User: What is the target, and how does the starting design sit on it?

The target is a VapC family toxin of a type II toxin-antitoxin system, from the FCB group of bacteria: MNAFFDSSALVKRYIEEDGRERVINIFEEASAIGVSVICFPEVISAFCRLQREGNLDKPQYERIKGDMIADFEDFFISAITPQVRGCVTRLLETYSLRAMDALHLGSAIEWQTDTFVSGDKRQIIAAQNEGLDVLDVQSE

The starting design is a 65-residue minibinder: MEEIIRKSVALAREVAAKNPEDSLHWIVRRAMKRIIKGLPEEEQYPIHEAAFPEIVERARKLLAQ

Computed backbone of the complex, before any changes:
Amino acid sequence: MNAFFDSSALVKRYIEEDGRERVINIFEEASAIGVSVICFPEVISAFCRLQREGNLDKPQYERIKGDMIADFEDFFISAITPQVRGCVTRLLETYSLRAMDALHLGSAIEWQTDTFVSGDKRQIIAAQNEGLDVLDVQSE
Amino acid sequence: MEEIIRKSVALAREVAAKNPEDSLHWIVRRAMKRIIKGLPEEEQYPIHEAAFPEIVERARKLLAQ
Repeated sequence: MNAFFDSSALVKRYIEEDGRERVINIFEEASAIGVSVICFPEVISAFCRLQREGNLDKPQYERIKGDMIADFEDFFISAITPQVRGCVTRLLETYSLRAMDALHLGSAIEWQTDTFVSGDKRQIIAAQNEGLDVLDVQSE
Repeated sequence: MEEIIRKSVALAREVAAKNPEDSLHWIVRRAMKRIIKGLPEEEQYPIHEAAFPEIVERARKLLAQ
């Protein structure tokens, strides 16, 4: 199966927090991994915030940044095409989503993902209503 | 298509040797990406999806020896 990750799910690949085991298992099973073009900067932003808060030191940051750069060589990266923009527009008109949330989900729909992987309840509900199979990385 | 499969299976052996703890799917994804990288971007995902199952099967047999 192919799997499309939003930033909330992908970050768990690199830091120790709840849901990491589920993310690792998907990485081991997936035939293809897809992400939005905005996913990389969103995850870097999350790492930088953890560092400012004192929850990630500089050697840890450099290591996980390097790991993520290497992993992105293996991902299919969804661009913001006219088709994705159209899907995002419809999603924002239909659901109470933030713009970046709709971008992740719209990209997943246009990529025709088998599984949408997220930890965001609003994205998960919207994805389920769109008929996608969803893996909630926050569920026990 | 057969040449992509053959090259990917051969490269999977190298990738596996350098990454002995990675799953077969991880190994094949990395090997395939290196092979298909030179193709037009719009062709990469369709070719990946078409060829991945056969590559996994051949790589599994090769690495079990």

Reply: The predictions give this helical binder no dependable position on the toxin. Every structure and outcome here is computed, not measured in an assay. Each mutant carries one swap in the binder and is compared with the reference, the best design so far.

User: Does the His48Tyr mutant bind more tightly than the starting design?

Reply: No, predicted binding is essentially unchanged. Position 48 is in the binder's third helix, and with either ring the placement is too uncertain to assign contacts. The reference stays.

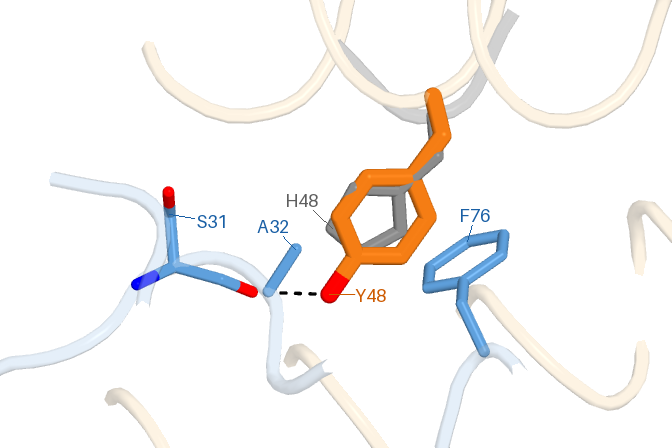
His48Tyr near the target's Ser31, Ala32 and Phe76, with the old side chain gray, the new one orange and target residues blue. In every panel, a dashed line is a polar contact in that particular model; only those that persist from model to model count as bonds in the text.

User: Is Tyr45Asp a gain or a loss for binding?

Reply: A predicted loss. A short, negative side chain replaces an aromatic one in the third helix. Neither version settles on the target, so contacts offer no explanation.

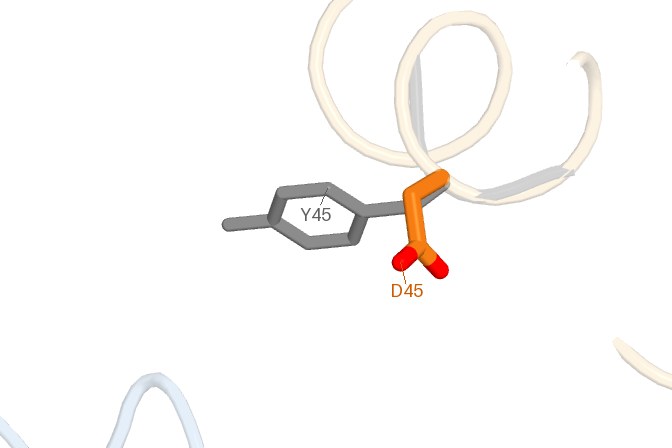
Tyr45Asp, with the old binder laid onto the new pose and no target residue close enough to draw.

User: Does Arg29Gln make this a better binder?

Reply: No, it is modelled as a worse one. The second helix gives up a long, positive side chain for a shorter, neutral one. With both poses uncertain, no particular interaction can be blamed.

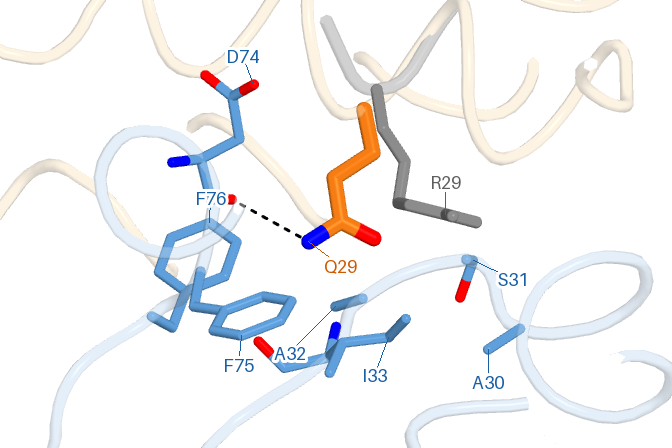
Arg29Gln near the target's Ala30 to Ile33 and Asp74 to Phe76.

User: Does Phe52Ile bind more tightly than the reference?

Reply: No; predicted binding is weaker. Isoleucine keeps this third-helix position hydrophobic but lacks the broad, flat ring. Shape may matter, though there is no reliable pose to show how.

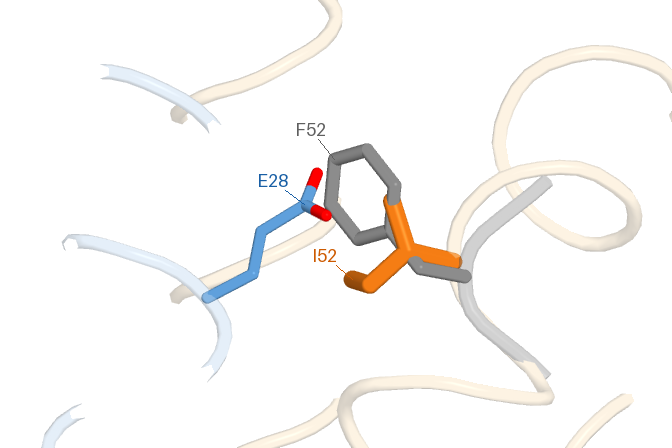
Phe52Ile near the target's Glu28, with the old binder laid onto the new pose.

User: Is Tyr45Lys a gain or a loss?

Reply: A predicted gain, and the binder now takes a defined position. Its Lys45 lies against the target's Phe76 and Trp111 and hydrogen bonds to the Trp111 backbone. Lysine plausibly suits this spot because its carbon chain can rest on aromatic rings while its amino tip reaches a carbonyl, a combination aspartate cannot offer. This mutant becomes the reference.

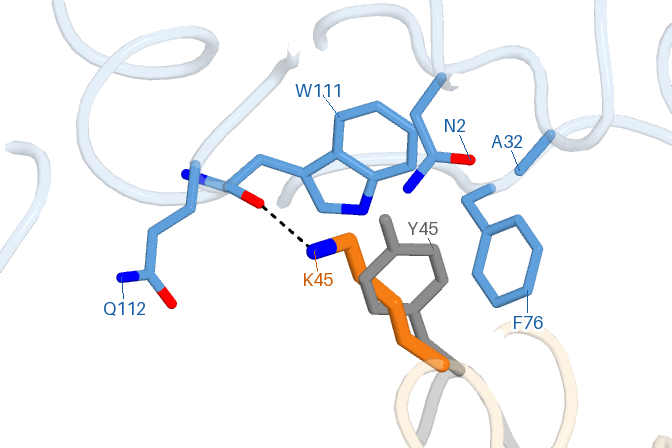
Tyr45Lys near the target's Asn2, Ala32, Phe76, Trp111 and Gln112.

User: Does Lys33Leu improve the binder?

Reply: No, it is predicted to be worse. Lys33, in the binder's second helix, rests against the target's Asp74 and Phe76, and with leucine the pose becomes uncertain. A long, positive side chain probably suits an acid beside a ring better than a purely hydrophobic one does.

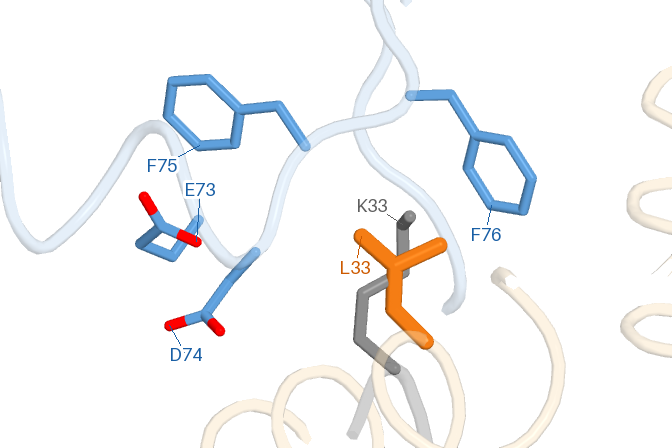
Lys33Leu near the target's Glu73, Asp74, Phe75 and Phe76.

User: With Lys45 in place, does His48Tyr bind more tightly?

Reply: Yes, tighter binding is predicted. Like histidine, tyrosine hydrogen bonds to the backbone of the target's Ser31 and contacts Ser31, Ala32 and Phe76. Elsewhere, the binder's Lys33 gains a hydrogen bond to the target's Phe75 backbone, and its Glu49 meets the target's Asn2.

The larger ring may seat the binder more snugly. This swap makes no difference in the starting design, so its benefit seems to depend on Lys45 establishing a pose. Tyr48 joins the reference.

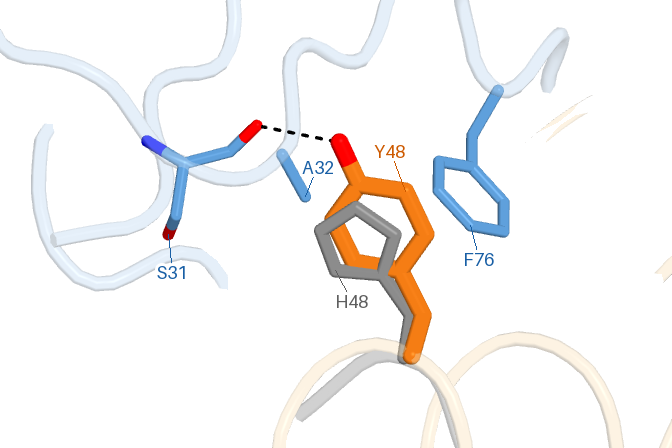
His48Tyr near the target's Ser31, Ala32 and Phe76.

User: Is Ile36Tyr a gain or a loss?

Reply: A large predicted loss. Ile36, in the binder's second helix, touches the target's Phe76, and with tyrosine there is no longer a dependable pose. The binder's Lys33, Lys45 and Tyr48 also gather around that target ring, so there may be no room for more bulk.

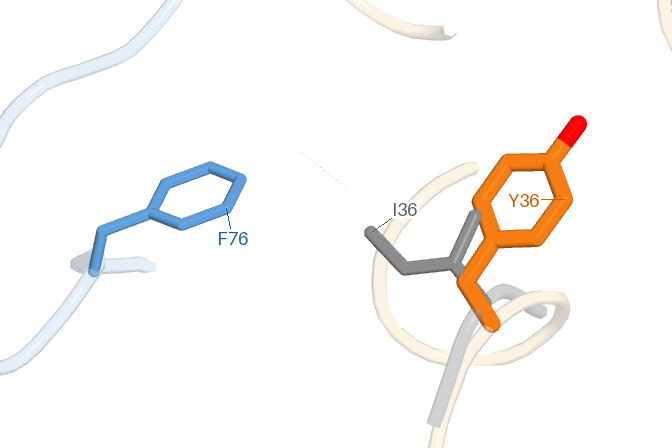
Ile36Tyr near the target's Phe76.

User: Does Asn19Tyr make a better binder?

Reply: No, a worse one by prediction. Neither side chain at this binder loop position keeps in contact with the target, so the interface does not explain it. Asparagine often supports turns, and replacing it might disturb the loop.

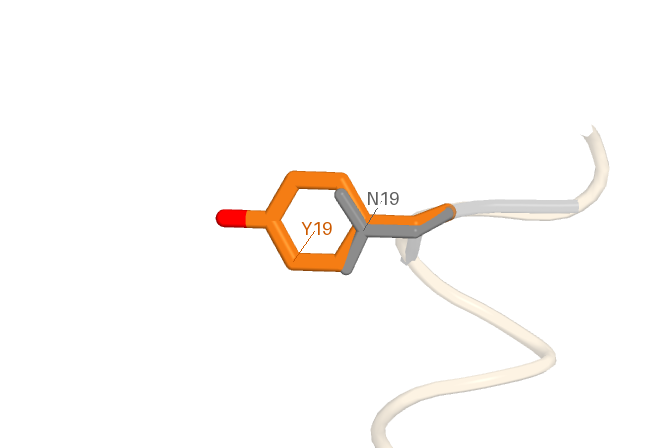
Asn19Tyr, with no target residue close enough to draw.

User: Does Trp26Glu bind more tightly than the reference?

Reply: Yes, it is predicted to bind far more tightly. Tryptophan, in the binder's second helix, lies against the target's Arg13, Phe27 and Asp71. Glutamate trades that packing for a salt bridge with Arg13. Meanwhile, the binder's Ser23 goes from hydrogen bonding with the target's Glu28 to packing against it, and its Glu49 stops packing against the target's Asn2.

The likely lesson is that this largely charged patch prefers a complementary charge to a big ring. Glu26 is carried forward.

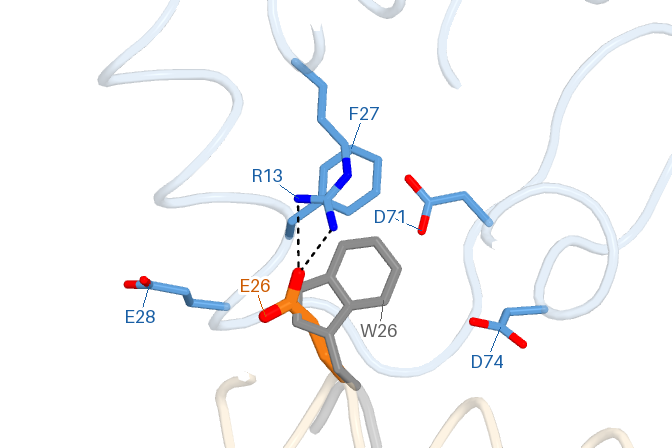
Trp26Glu near the target's Arg13, Phe27, Glu28, Asp71 and Asp74.

User: Is His25Lys a gain or a loss?

Reply: Seemingly neither; the predictions call it a wash. His25, in the binder's second helix, rests on the target's Glu28 and Glu29. Lysine keeps the Glu29 contact and hydrogen bonds to its backbone, but leaves Glu28 and forms no salt bridge. These changes may cancel, and the reference keeps histidine.

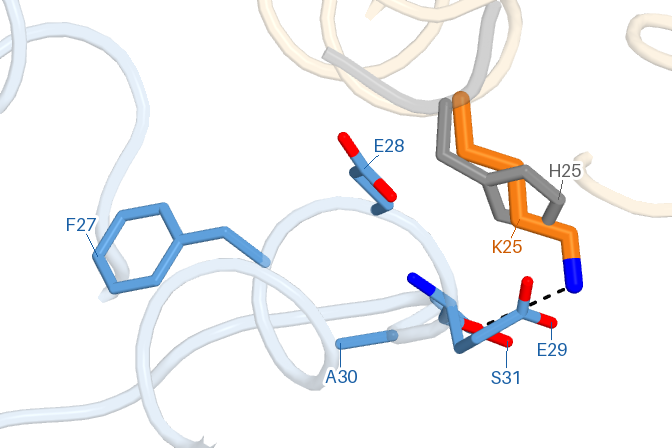
His25Lys near the target's Phe27, Glu28, Glu29, Ala30 and Ser31.

User: Does Arg29Ile make a better binder?

Reply: No, it is modelled as far worse. The binder's Arg29 hydrogen bonds to the backbone of the target's Phe27 and Ala30 and packs against Ser31 and Ile33. With isoleucine, which has no side-chain donor, the placement becomes unreliable. Since polar glutamine also fares poorly in the starting design, arginine's reach and its ability to bridge carbonyls probably both matter.

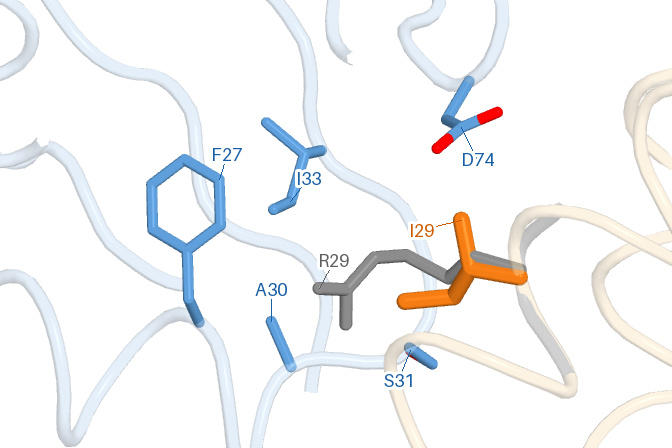
Arg29Ile laid onto the reference's pose, near the target's Phe27, Ala30, Ser31, Ile33 and Asp74.

User: Does Phe52Asn bind more tightly?

Reply: No; predicted binding is much weaker. The binder's Phe52 covers the target's Ser31, which asparagine only grazes. The binder's Arg30 also loses its salt bridge with the target's Asp71. New contacts, from the binder's Ser23 to the target's Glu28 backbone and from its Arg29 to the target's Ala32, evidently do not compensate. Given that isoleucine loses too, the broad ring itself seems to help seat the binder.

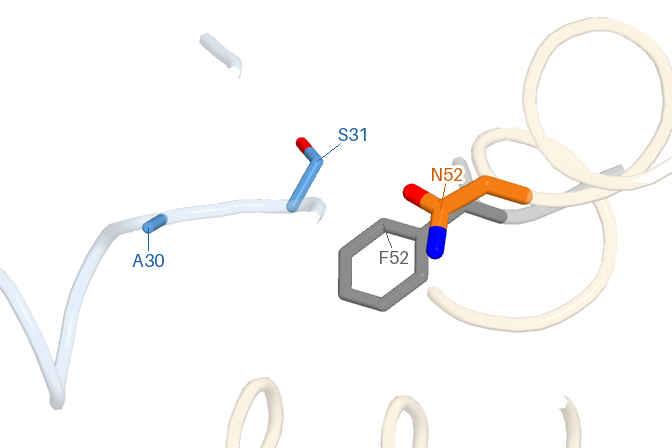
Phe52Asn near the target's Ala30 and Ser31.

User: Is Ile4Val a gain or a loss?

Reply: Neither, as computed. Position 4, in the binder's first helix, makes no lasting contact with the target in either form, so a small trim plausibly goes unnoticed. Isoleucine stays.

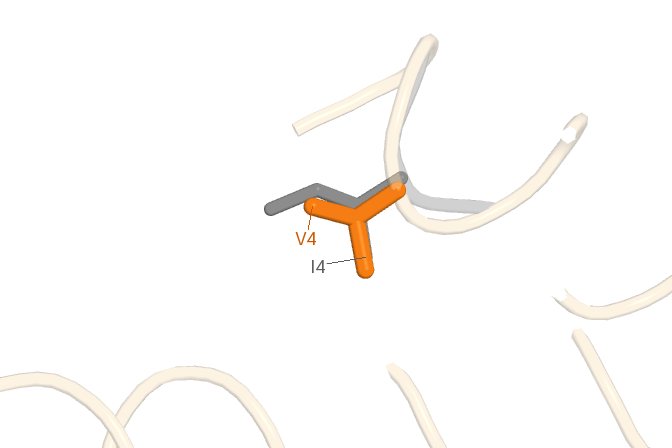
Ile4Val, with no target residue close enough to draw.

User: Now that Glu26 is present, does Asn19Tyr make a better binder?

Reply: No, it is again predicted to be worse. The loop position still has no stable contact with the target, but the binder's Arg30 now sits close to the target's Arg13. Repulsion between them may contribute, though it does not account for the same swap's earlier loss.

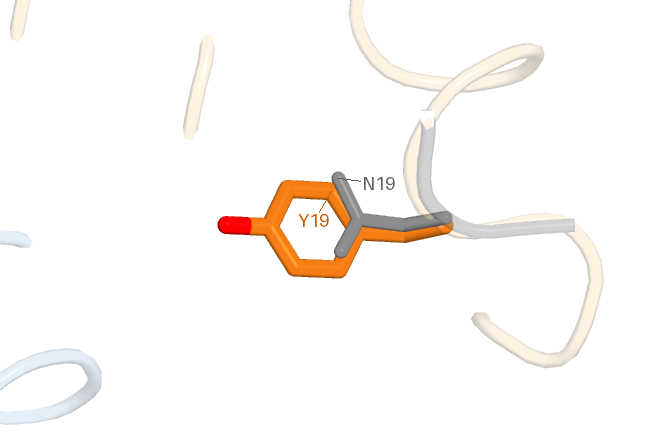
Asn19Tyr in the binder carrying Glu26, with no target residue close enough to draw.

User: Does Ile47Val bind more tightly?

Reply: No, modelled binding is about the same. Although it neighbors Tyr48 in the binder's third helix, neither isoleucine nor valine engages the target consistently. The reference is unchanged.

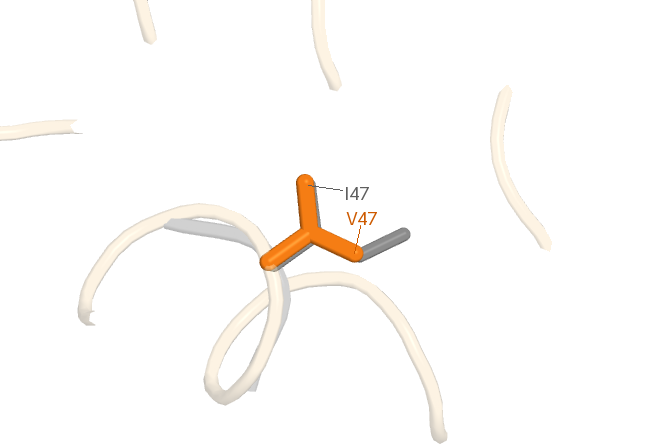
Ile47Val, with no target residue close enough to draw.

User: Is Lys45Leu a gain or a loss?

Reply: A predicted loss. Leucine still lies against the target's Phe76 and Trp111, but cannot hydrogen bond to the Trp111 backbone. Packing alone seems insufficient. With tyrosine and aspartate also behind lysine, the position appears to favor a long, flexible chain with a positive tip.

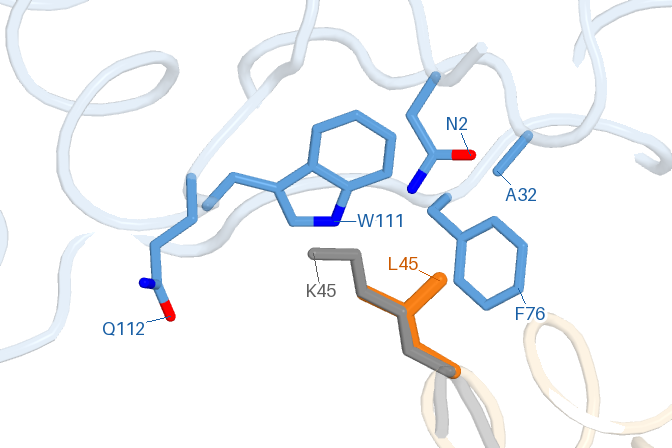
Lys45Leu near the target's Asn2, Ala32, Phe76, Trp111 and Gln112.

User: Does Glu49Asp make a better binder?

Reply: No, it is predicted to be no different, so glutamate stays. Either acid at this third-helix position hydrogen bonds to the target's Asn2. The binder's Lys45 loses its hydrogen bond to the target's Trp111 backbone without evident cost, which suggests that this bond is not lysine's whole advantage over leucine. Its charge or reach may also count.

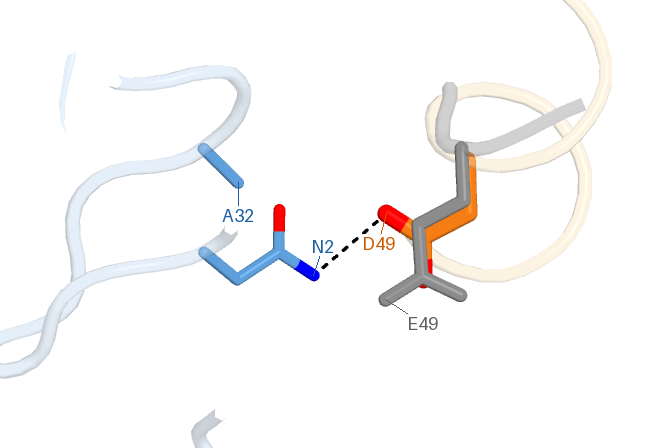
Glu49Asp near the target's Asn2 and Ala32.

User: Which design is best overall?

Reply: The one carrying Tyr45Lys, His48Tyr and Trp26Glu. It has a well-defined modelled interface and is predicted to bind far better than the starting design.

Its sequence is: MEEIIRKSVALAREVAAKNPEDSLHEIVRRAMKRIIKGLPEEEQKPIYEAAFPEIVERARKLLAQ

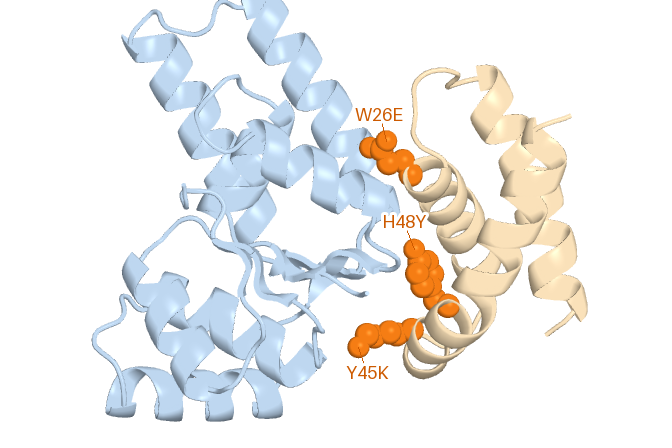
The final complex, with the target pale blue, the binder pale orange and the side chains that differ from the start as orange spheres.

User: So what does this target want from a binder?

Reply: The predictions favor an interface carried by the binder's second and third helices. On the second, they favor charged side chains: Glu26 paired with the target's Arg13, Arg29 reaching the backbone of the target's Phe27 and Ala30, and Lys33 lying along the target's Asp74 and Phe76 while bonding to the Phe75 backbone. The binder's Arg30 forms salt bridges with the target's Asp71 and Asp74, though no swap tests it directly.

On the third helix, they favor Lys45 across the target's Phe76 and Trp111, with aromatic rings at 48 and 52 over the target's Ser31 region, Tyr48 also bonding to its backbone. There is latitude for histidine or lysine at binder position 25, either acid at 49, and valine at 4 or 47.

They argue against tryptophan at binder position 26, shorter uncharged residues in place of Arg29, Lys33 or Lys45, an acid at 45, giving up the ring at 52, and tyrosine at 19 or 36.